# A helical minibinder against bacterial ribosomal protein bS6

The starting design was an 80-residue minibinder that laid two helices and their connecting loop against bS6, a protein of the small ribosomal subunit.

Target sequence: MRRYETIFITDPDLSNEDRDPFFKKIKELISEQKGFLVMFDEWGTQKLAYEIKKKTRGHYVRLDYCGTGDLVLEIERICRIDDRSLKYMTVLLEDAVDVESLKKEMAEPETSEETPSDASPEAADTPEPEAADAPEPEAADTPEPEAADAPEPEAKA

Starting design: NKKKKKKEKLKRLEKELKKLMEEIIEAVNKAMDYYMKLYEERRDDDMYPYDNKEFKKKYKKVRRLIKKYKKAKKELEKLQ

Computed backbone of the complex, before any changes:
Amino acid sequence: MRRYETIFITDPDLSNEDRDPFFKKIKELISEQKGFLVMFDEWGTQKLAYEIKKKTRGHYVRLDYCGTGDLVLEIERICRIDDRSLKYMTVLLEDAVDVESLKKEMAEPETSEETPSDASPEAADTPEPEAADAPEPEAADTPEPEAADAPEPEAKA
Amino acid sequence: NKKKKKKEKLKRLEKELKKLMEEIIEAVNKAMDYYMKLYEERRDDDMYPYDNKEFKKKYKKVRRLIKKYKKAKKELEKLQ
């Protein structure tokens, strides 16, 4: 398999009900073609430096995946014909990829059983407390959630 | 005071992240324009655009900016 990266832009005015099925269609295509989705990285709606199809904003997605050239062509075909897609591009990142090795790297956090020599602290990108000036409670010091009985926003103390 | 300096660093990182994203979007759009031209001008007898050497060179800037963005974002998360 080869590793590809496709960046595509969707119409920023789509509702989630229109956008989510388009994303699902792409993800299912990767699975159906025996590809492997590494990352579905949404950058969200961004300002454009110049217009694309009369739009001044776009919803960007970076798609990192493994598959065949036929998979790439099919993804790009969908982006080309579907009005929900504004633009796309794909780059070949690696000619040969070991998907099993990638799966292991992605699953490392828990499956490594914390045997990584007990190196302990490199804890899984858990945000560690800042050493020097741990955020005081009021770093989360949002005021009490006025009104918000919703969650416990009392973050601050 | 440390707390004041930490807040100033956070503001700089947030500003840097915003600027980096703007640069990424600009670089991405320029690369996309080139990519689309490859499709229209070099159809059947050329390499696929995703493997075109010149396009890959243009894409290196995009990759570099994305790496900078990820690094700055991790730095910001550590301060929070």

The first helix crossed the target's strands at Trp43, Tyr60, Ile7 and Met89. The loop reached target Tyr4, Leu73 and Leu92, and the second helix ran back over target Val91 and Glu5. Every structure and binding outcome here was computed rather than measured.

## K78P

The takeaway for K78P was that predicted binding held steady. Neither lysine nor proline kept hold of the target from this far end of the second helix, although the binder settled differently. The starting design remained the parent sequence.

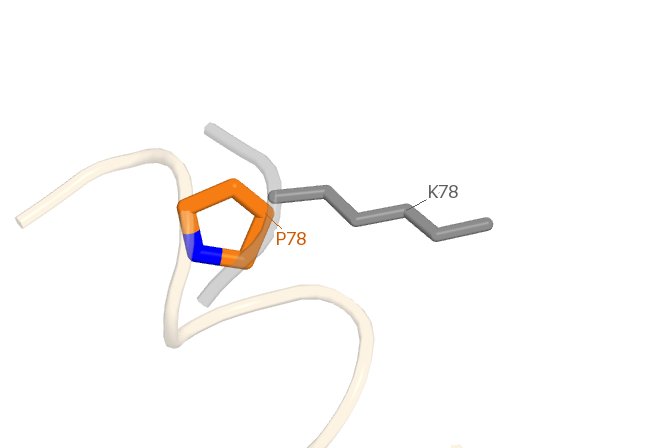
K78P, with the old side chain gray and the new one orange; target residues, blue in close-ups, were too distant to draw. Dashes in these pictures mark polar contacts in a single prediction; the discussion ignores those that don't recur across predictions.

## K9R, M36E and E75R

With K9R, M36E and E75R, predicted recognition of the target was better. On the first helix, Met36 had rested against target Tyr88, whereas Glu36 formed a salt bridge with target Lys87. Binder Ile25 also gained target Leu48, while positions 9 and 75 stayed outside the interface. The charge pair was a plausible cause, though never tested alone. All three replacements entered the parent sequence.

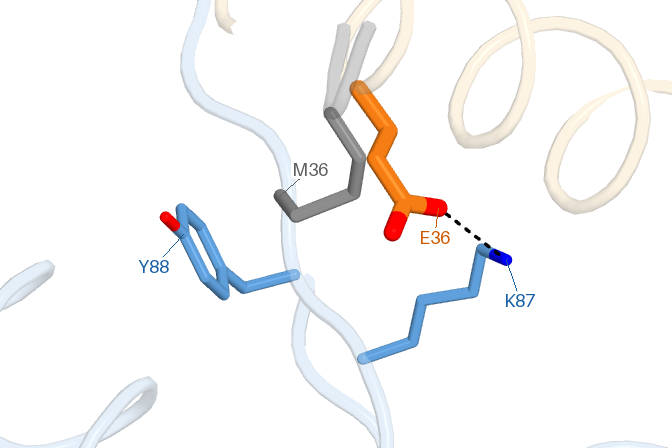
M36E beside target Lys87 and Tyr88.

## M21L and R63N

In a word, the prediction for M21L with R63N was worse. Leu21 kept methionine's contacts with target Trp43 and Gln46, but the shorter Asn63, on the second helix, lost target Leu93. The binder moved, and its Tyr39 switched hydrogen-bond partners from target Glu76 to Arg80. Either replacement could have been responsible, and neither was kept.

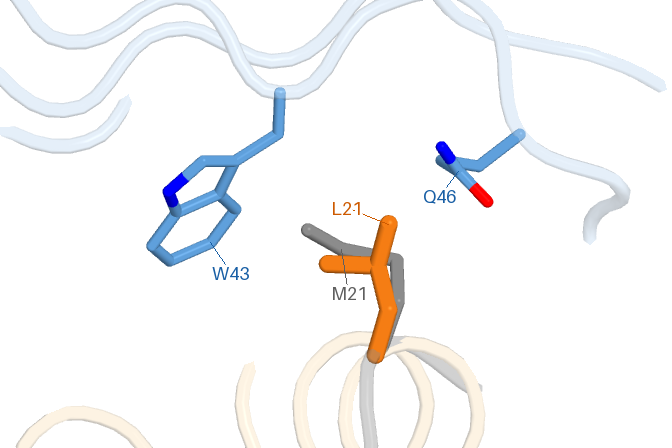
M21L beside target Trp43 and Gln46.

## D33E

For D33E, predicted binding stayed about level. Asp33 had hydrogen-bonded to target Tyr50 and paired with target Lys87, while the longer glutamate only grazed them. Those bonds seemed dispensable, perhaps because binder Glu36 also engaged that lysine. The parent sequence kept Asp33.

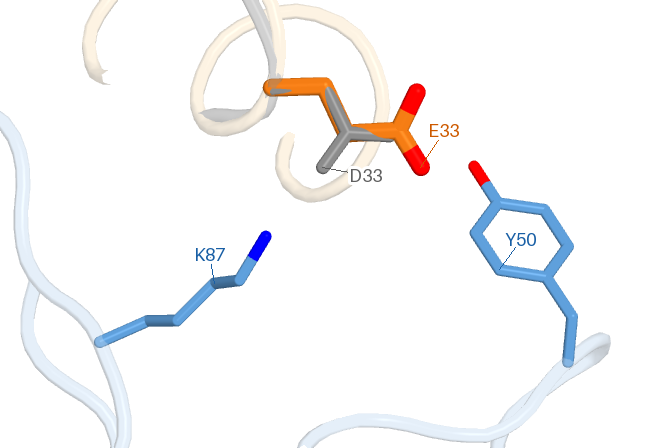
D33E near target Tyr50 and Lys87.

## D46S and Y59A

In the design with D46S and Y59A, modelled recognition improved. Loop position 46 had no lasting target contact in either form. On the second helix, Tyr59 had hydrogen-bonded to target Glu5 and touched Ile7, Met89 and Val91; alanine retained only Val91. Binder Met32 gained target Phe8, and binder Tyr50 bonded to target Tyr4. Removing the ring may have let other side chains seat better, but its effect was not isolated. Both replacements were carried forward.

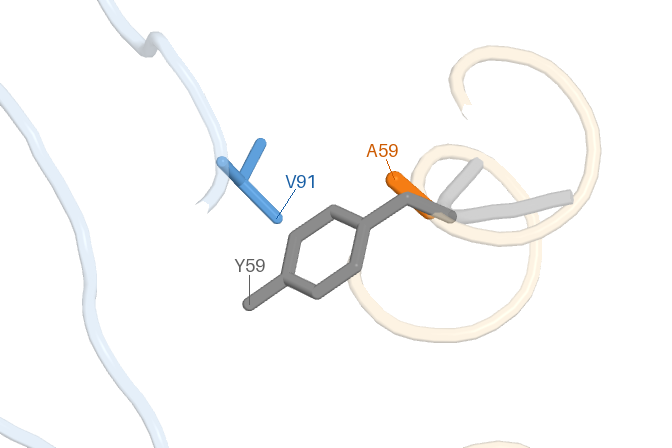
Y59A beside target Val91.

## I24M and N29D

The computed verdict on I24M with N29D was neutral. Met24 lay against target Trp43 as isoleucine had. Asp29 kept asparagine's hydrogen bond to target Tyr60 and added one to the target's Ala49 backbone, but its own backbone no longer bonded to target Tyr50. The parent sequence was unchanged.

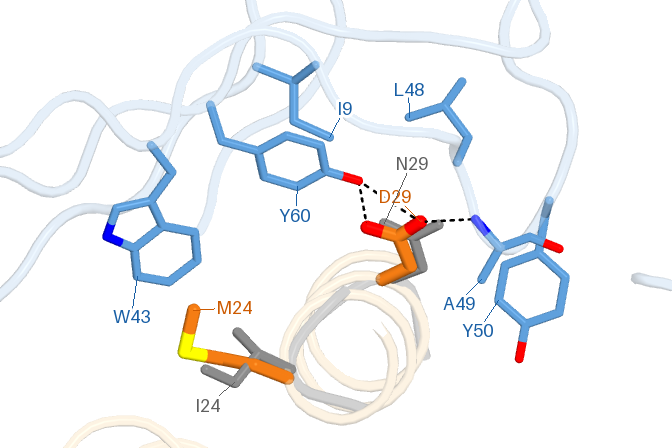
N29D and I24M with target residues including Trp43, Ala49, Tyr50 and Tyr60.

## I24K, E36S and V62R

The upshot of I24K, E36S and V62R was that predicted binding deteriorated. Lys24 still met target Trp43, but Ser36 gave up the salt bridge to target Lys87. Binder Arg62 kept valine's contact with target Met89, adding Val91 and a salt bridge to Glu5. The lost charge pair, or new charges at hydrophobic sites, may have outweighed that gain. None was retained.

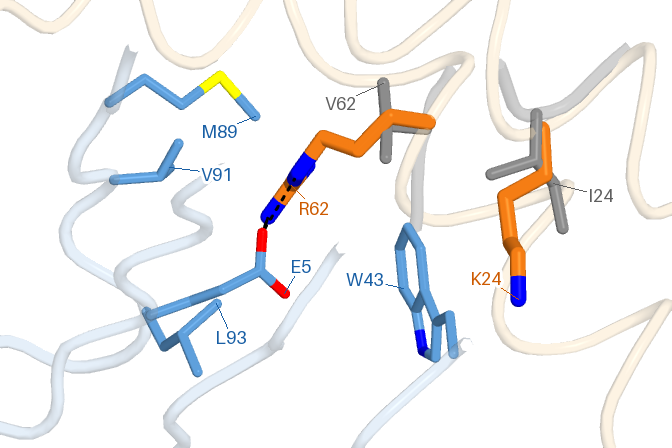
V62R and I24K with target Glu5, Trp43, Met89, Val91 and Leu93.

## I24N, A31V and I66P

With I24N, A31V and I66P, predicted recognition was far poorer. The two isoleucines, one on each helix, had both leaned on target Trp43; Asn24 scarcely reached it and Pro66 lost it. Val31 preserved alanine's contact with target Met89. Uncovering the tryptophan and putting proline inside a helix were both likely costs. The parent sequence stood.

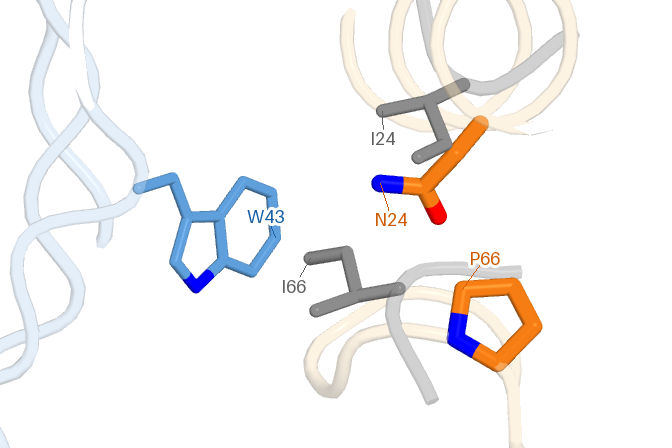
I66P and I24N around target Trp43.

## E26A, M32G and F55L

Summed up in a word, E26A, M32G and F55L were predicted to be worse. Met32 had nestled among target Ile7, Phe8, Ile9, Lys87, Tyr88 and Met89, a site glycine had no side chain to fill. Leu55 kept target Val91 but lost phenylalanine's reach to Met89 and Thr90, and Ala26 only brushed target Ala49. Reduced hydrophobic contact probably contributed, and the design was set aside.

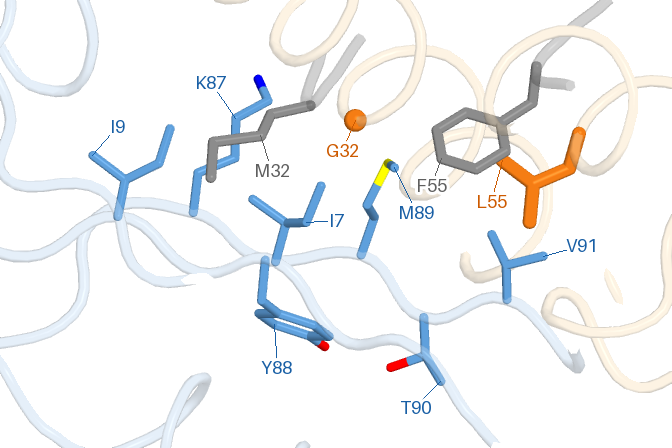
M32G and F55L with target residues including Ile7, Ile9, Met89 and Val91.

## Y50M

For Y50M in the binder's loop, expected binding held steady. Methionine preserved contact with target Tyr4 and Thr90 while losing Leu92 and the hydrogen bond to Tyr4. A sizeable nonpolar side chain appeared sufficient here. Tyrosine stayed in the parent sequence.

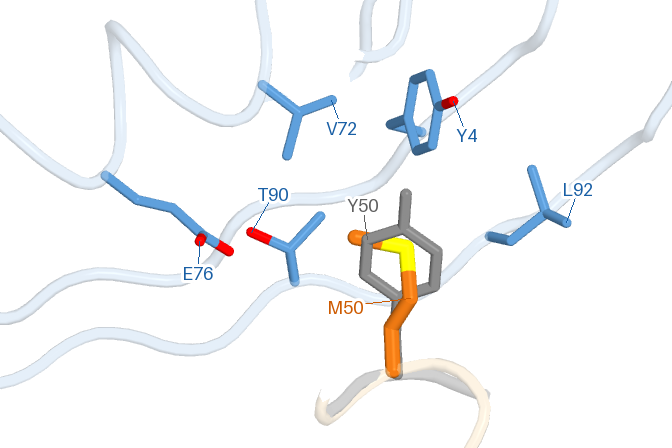
Y50M with target Tyr4, Val72, Glu76, Thr90 and Leu92.

## Y48L, F55Y and A59P

In the Y48L, F55Y and A59P design, modelled recognition was much poorer. Leu48 still touched target Leu73, and Pro59 target Val91, but Tyr55 merely skimmed the target's Met89 to Val91 stretch that phenylalanine had covered. The added hydroxyl may have fitted badly, or proline may have distorted the second helix. None went forward.

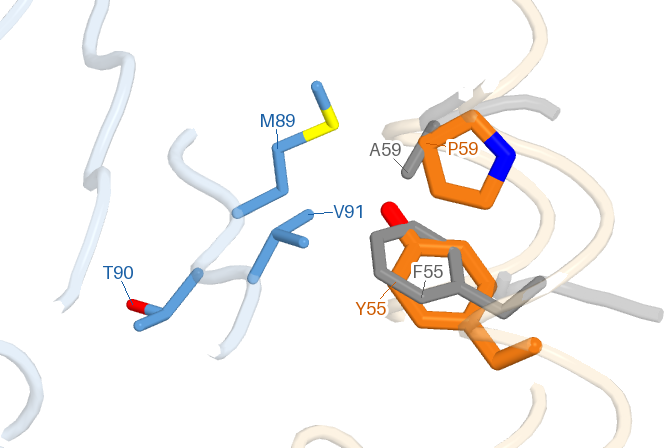
F55Y and A59P near target Met89, Thr90 and Val91.

## Y35L and K74R

The computed verdict on Y35L with K74R was far worse. Tyr35 had hydrogen-bonded to target Glu76 and lain against Tyr88, Met89 and Thr90; leucine reached only Met89. Arg74 lost lysine's salt bridge to target Glu113, and the binder moved. Losing tyrosine's ring and hydroxyl seemed the likelier cause, though the replacements were not separated. Both were dropped.

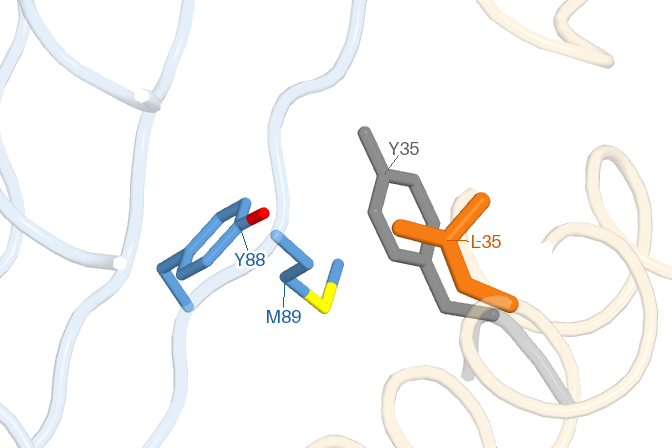
Y35L beside target Tyr88 and Met89.

## N29Q

The takeaway for N29Q was that predicted binding improved. Gln29, on the first helix, gave up asparagine's hydrogen bond to target Tyr60 but bonded to the target backbone at Ala49 and Tyr50, and newly touched Leu48 and Ile52. Its extra methylene apparently carried the amide far enough to pair with this loop. The replacement joined the parent sequence.

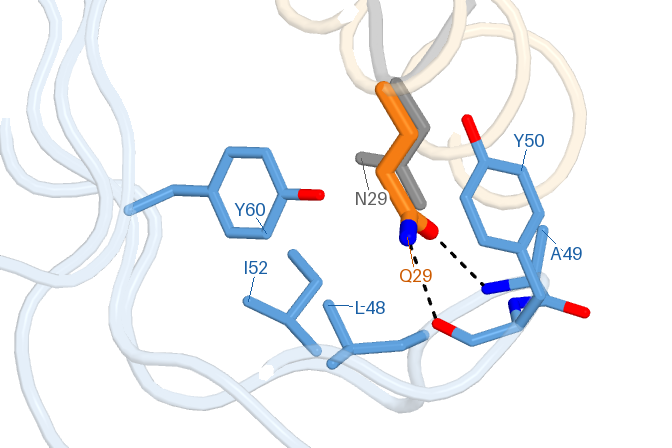
N29Q with target Leu48, Ala49, Tyr50, Ile52 and Tyr60.

## I25V

In the I25V design, predicted recognition was intact. The smaller valine kept isoleucine's contacts with target Gln46, Leu48 and Tyr60, and its backbone bonded to that tyrosine as the binder repositioned. Either branched side chain seemed adequate, and Ile25 stayed.

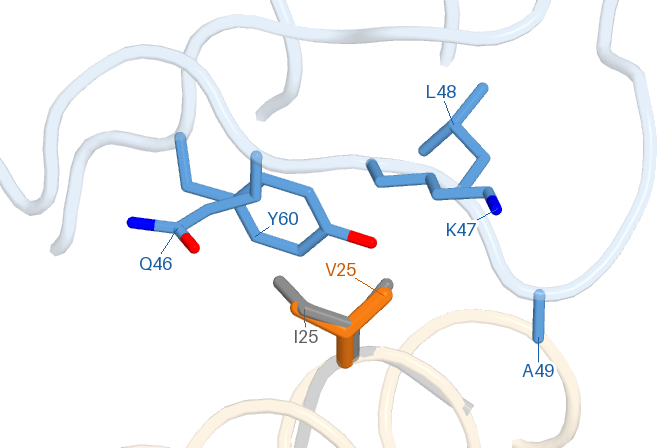
I25V beside target Gln46 to Ala49 and Tyr60.

## L13Y and I25V

In a word, the prediction for L13Y with I25V was neutral. Position 13 lay outside the interface as leucine or tyrosine, and Val25 repeated the contacts it had made alone. Neither was adopted.

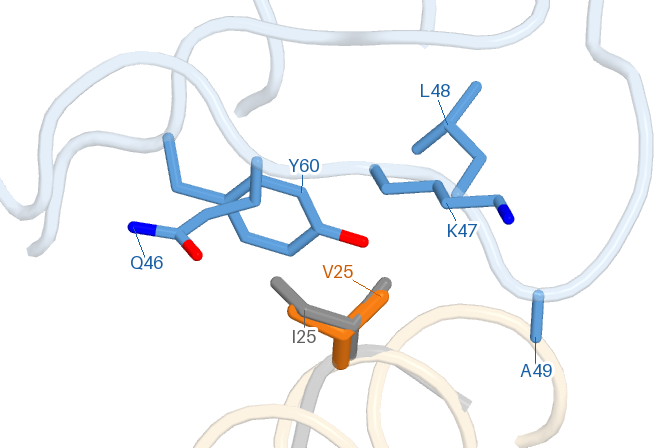
I25V with target Gln46, Lys47, Leu48, Ala49 and Tyr60.

## V62I

For V62I, modelled binding changed little. Both side chains met target Met89 from the second helix, and the extra carbon found no new partner despite some movement of the binder. The parent sequence kept valine.

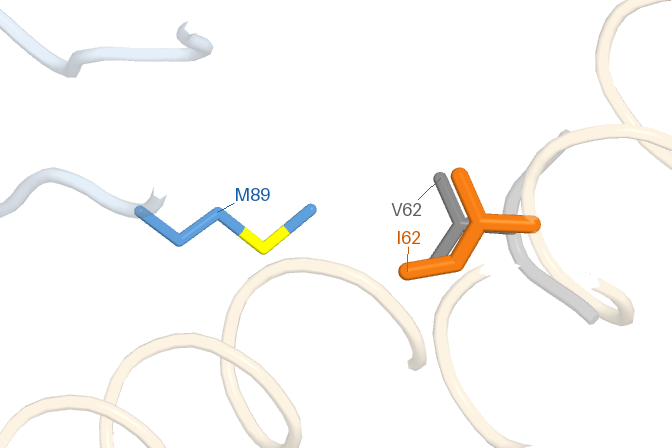
V62I beside target Met89.

## M32L

With M32L, predicted recognition was poorer. Leucine held target Ile9, Lys87, Tyr88 and Met89 but lost Ile7 and Phe8. The binder also moved, and its Tyr50 lost the hydrogen bond to target Tyr4. Methionine's longer, unbranched chain probably fitted this site better, consistent with the earlier design containing glycine. Met32 was retained.

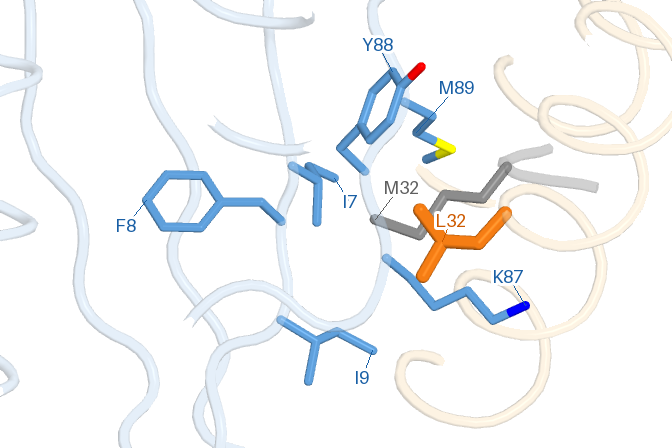
M32L among target Ile7, Phe8, Ile9, Lys87, Tyr88 and Met89.

## K60A

The computed verdict on K60A was neutral. Neither side chain at this second-helix position consistently engaged the target, and lysine stayed.

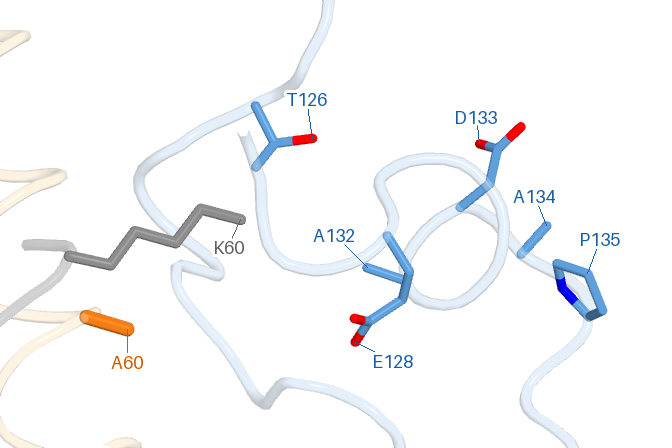
K60A with target residues including Thr126, Glu128 and Asp133.

## The resulting design and what bS6 wanted

The best design carried K9R, N29Q, M36E, D46S, Y59A and E75R. It was predicted to bind far better than the start, with a confidently modelled interface.

Final sequence: NKKKKKKERLKRLEKELKKLMEEIIEAVQKAMDYYEKLYEERRDDSMYPYDNKEFKKKAKKVRRLIKKYKKAKKRLEKLQ

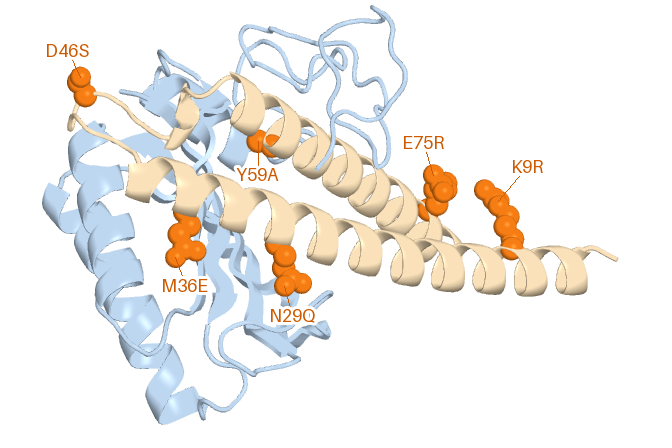
The final complex, with the target pale blue, the binder pale orange and side chains differing from the start as orange spheres.

The predictions favored hydrophobic cover over the target's strands, bordered by polar contacts. Single replacements gave the clearest preferences: methionine at binder position 32, reaching target Ile7 and Phe8, and glutamine at 29, bonding to the backbone of target Ala49 and Tyr50.

Less certainly, grouped replacements pointed to binder Tyr35 against target Glu76 and Tyr88, binder Glu36 opposite target Lys87, and binder Phe55 over target Met89 to Val91. They also favored hydrophobic side chains at binder positions 24 and 66 around target Trp43, and a small alanine at 59. Binder positions 25, 33, 50 and 62 tolerated modest changes.

The predictions argued against shortening binder Met32 or Tyr35, adding polar groups to the hydrophobic face, and placing proline in the contacting stretch of the second helix, although one near its end was tolerated.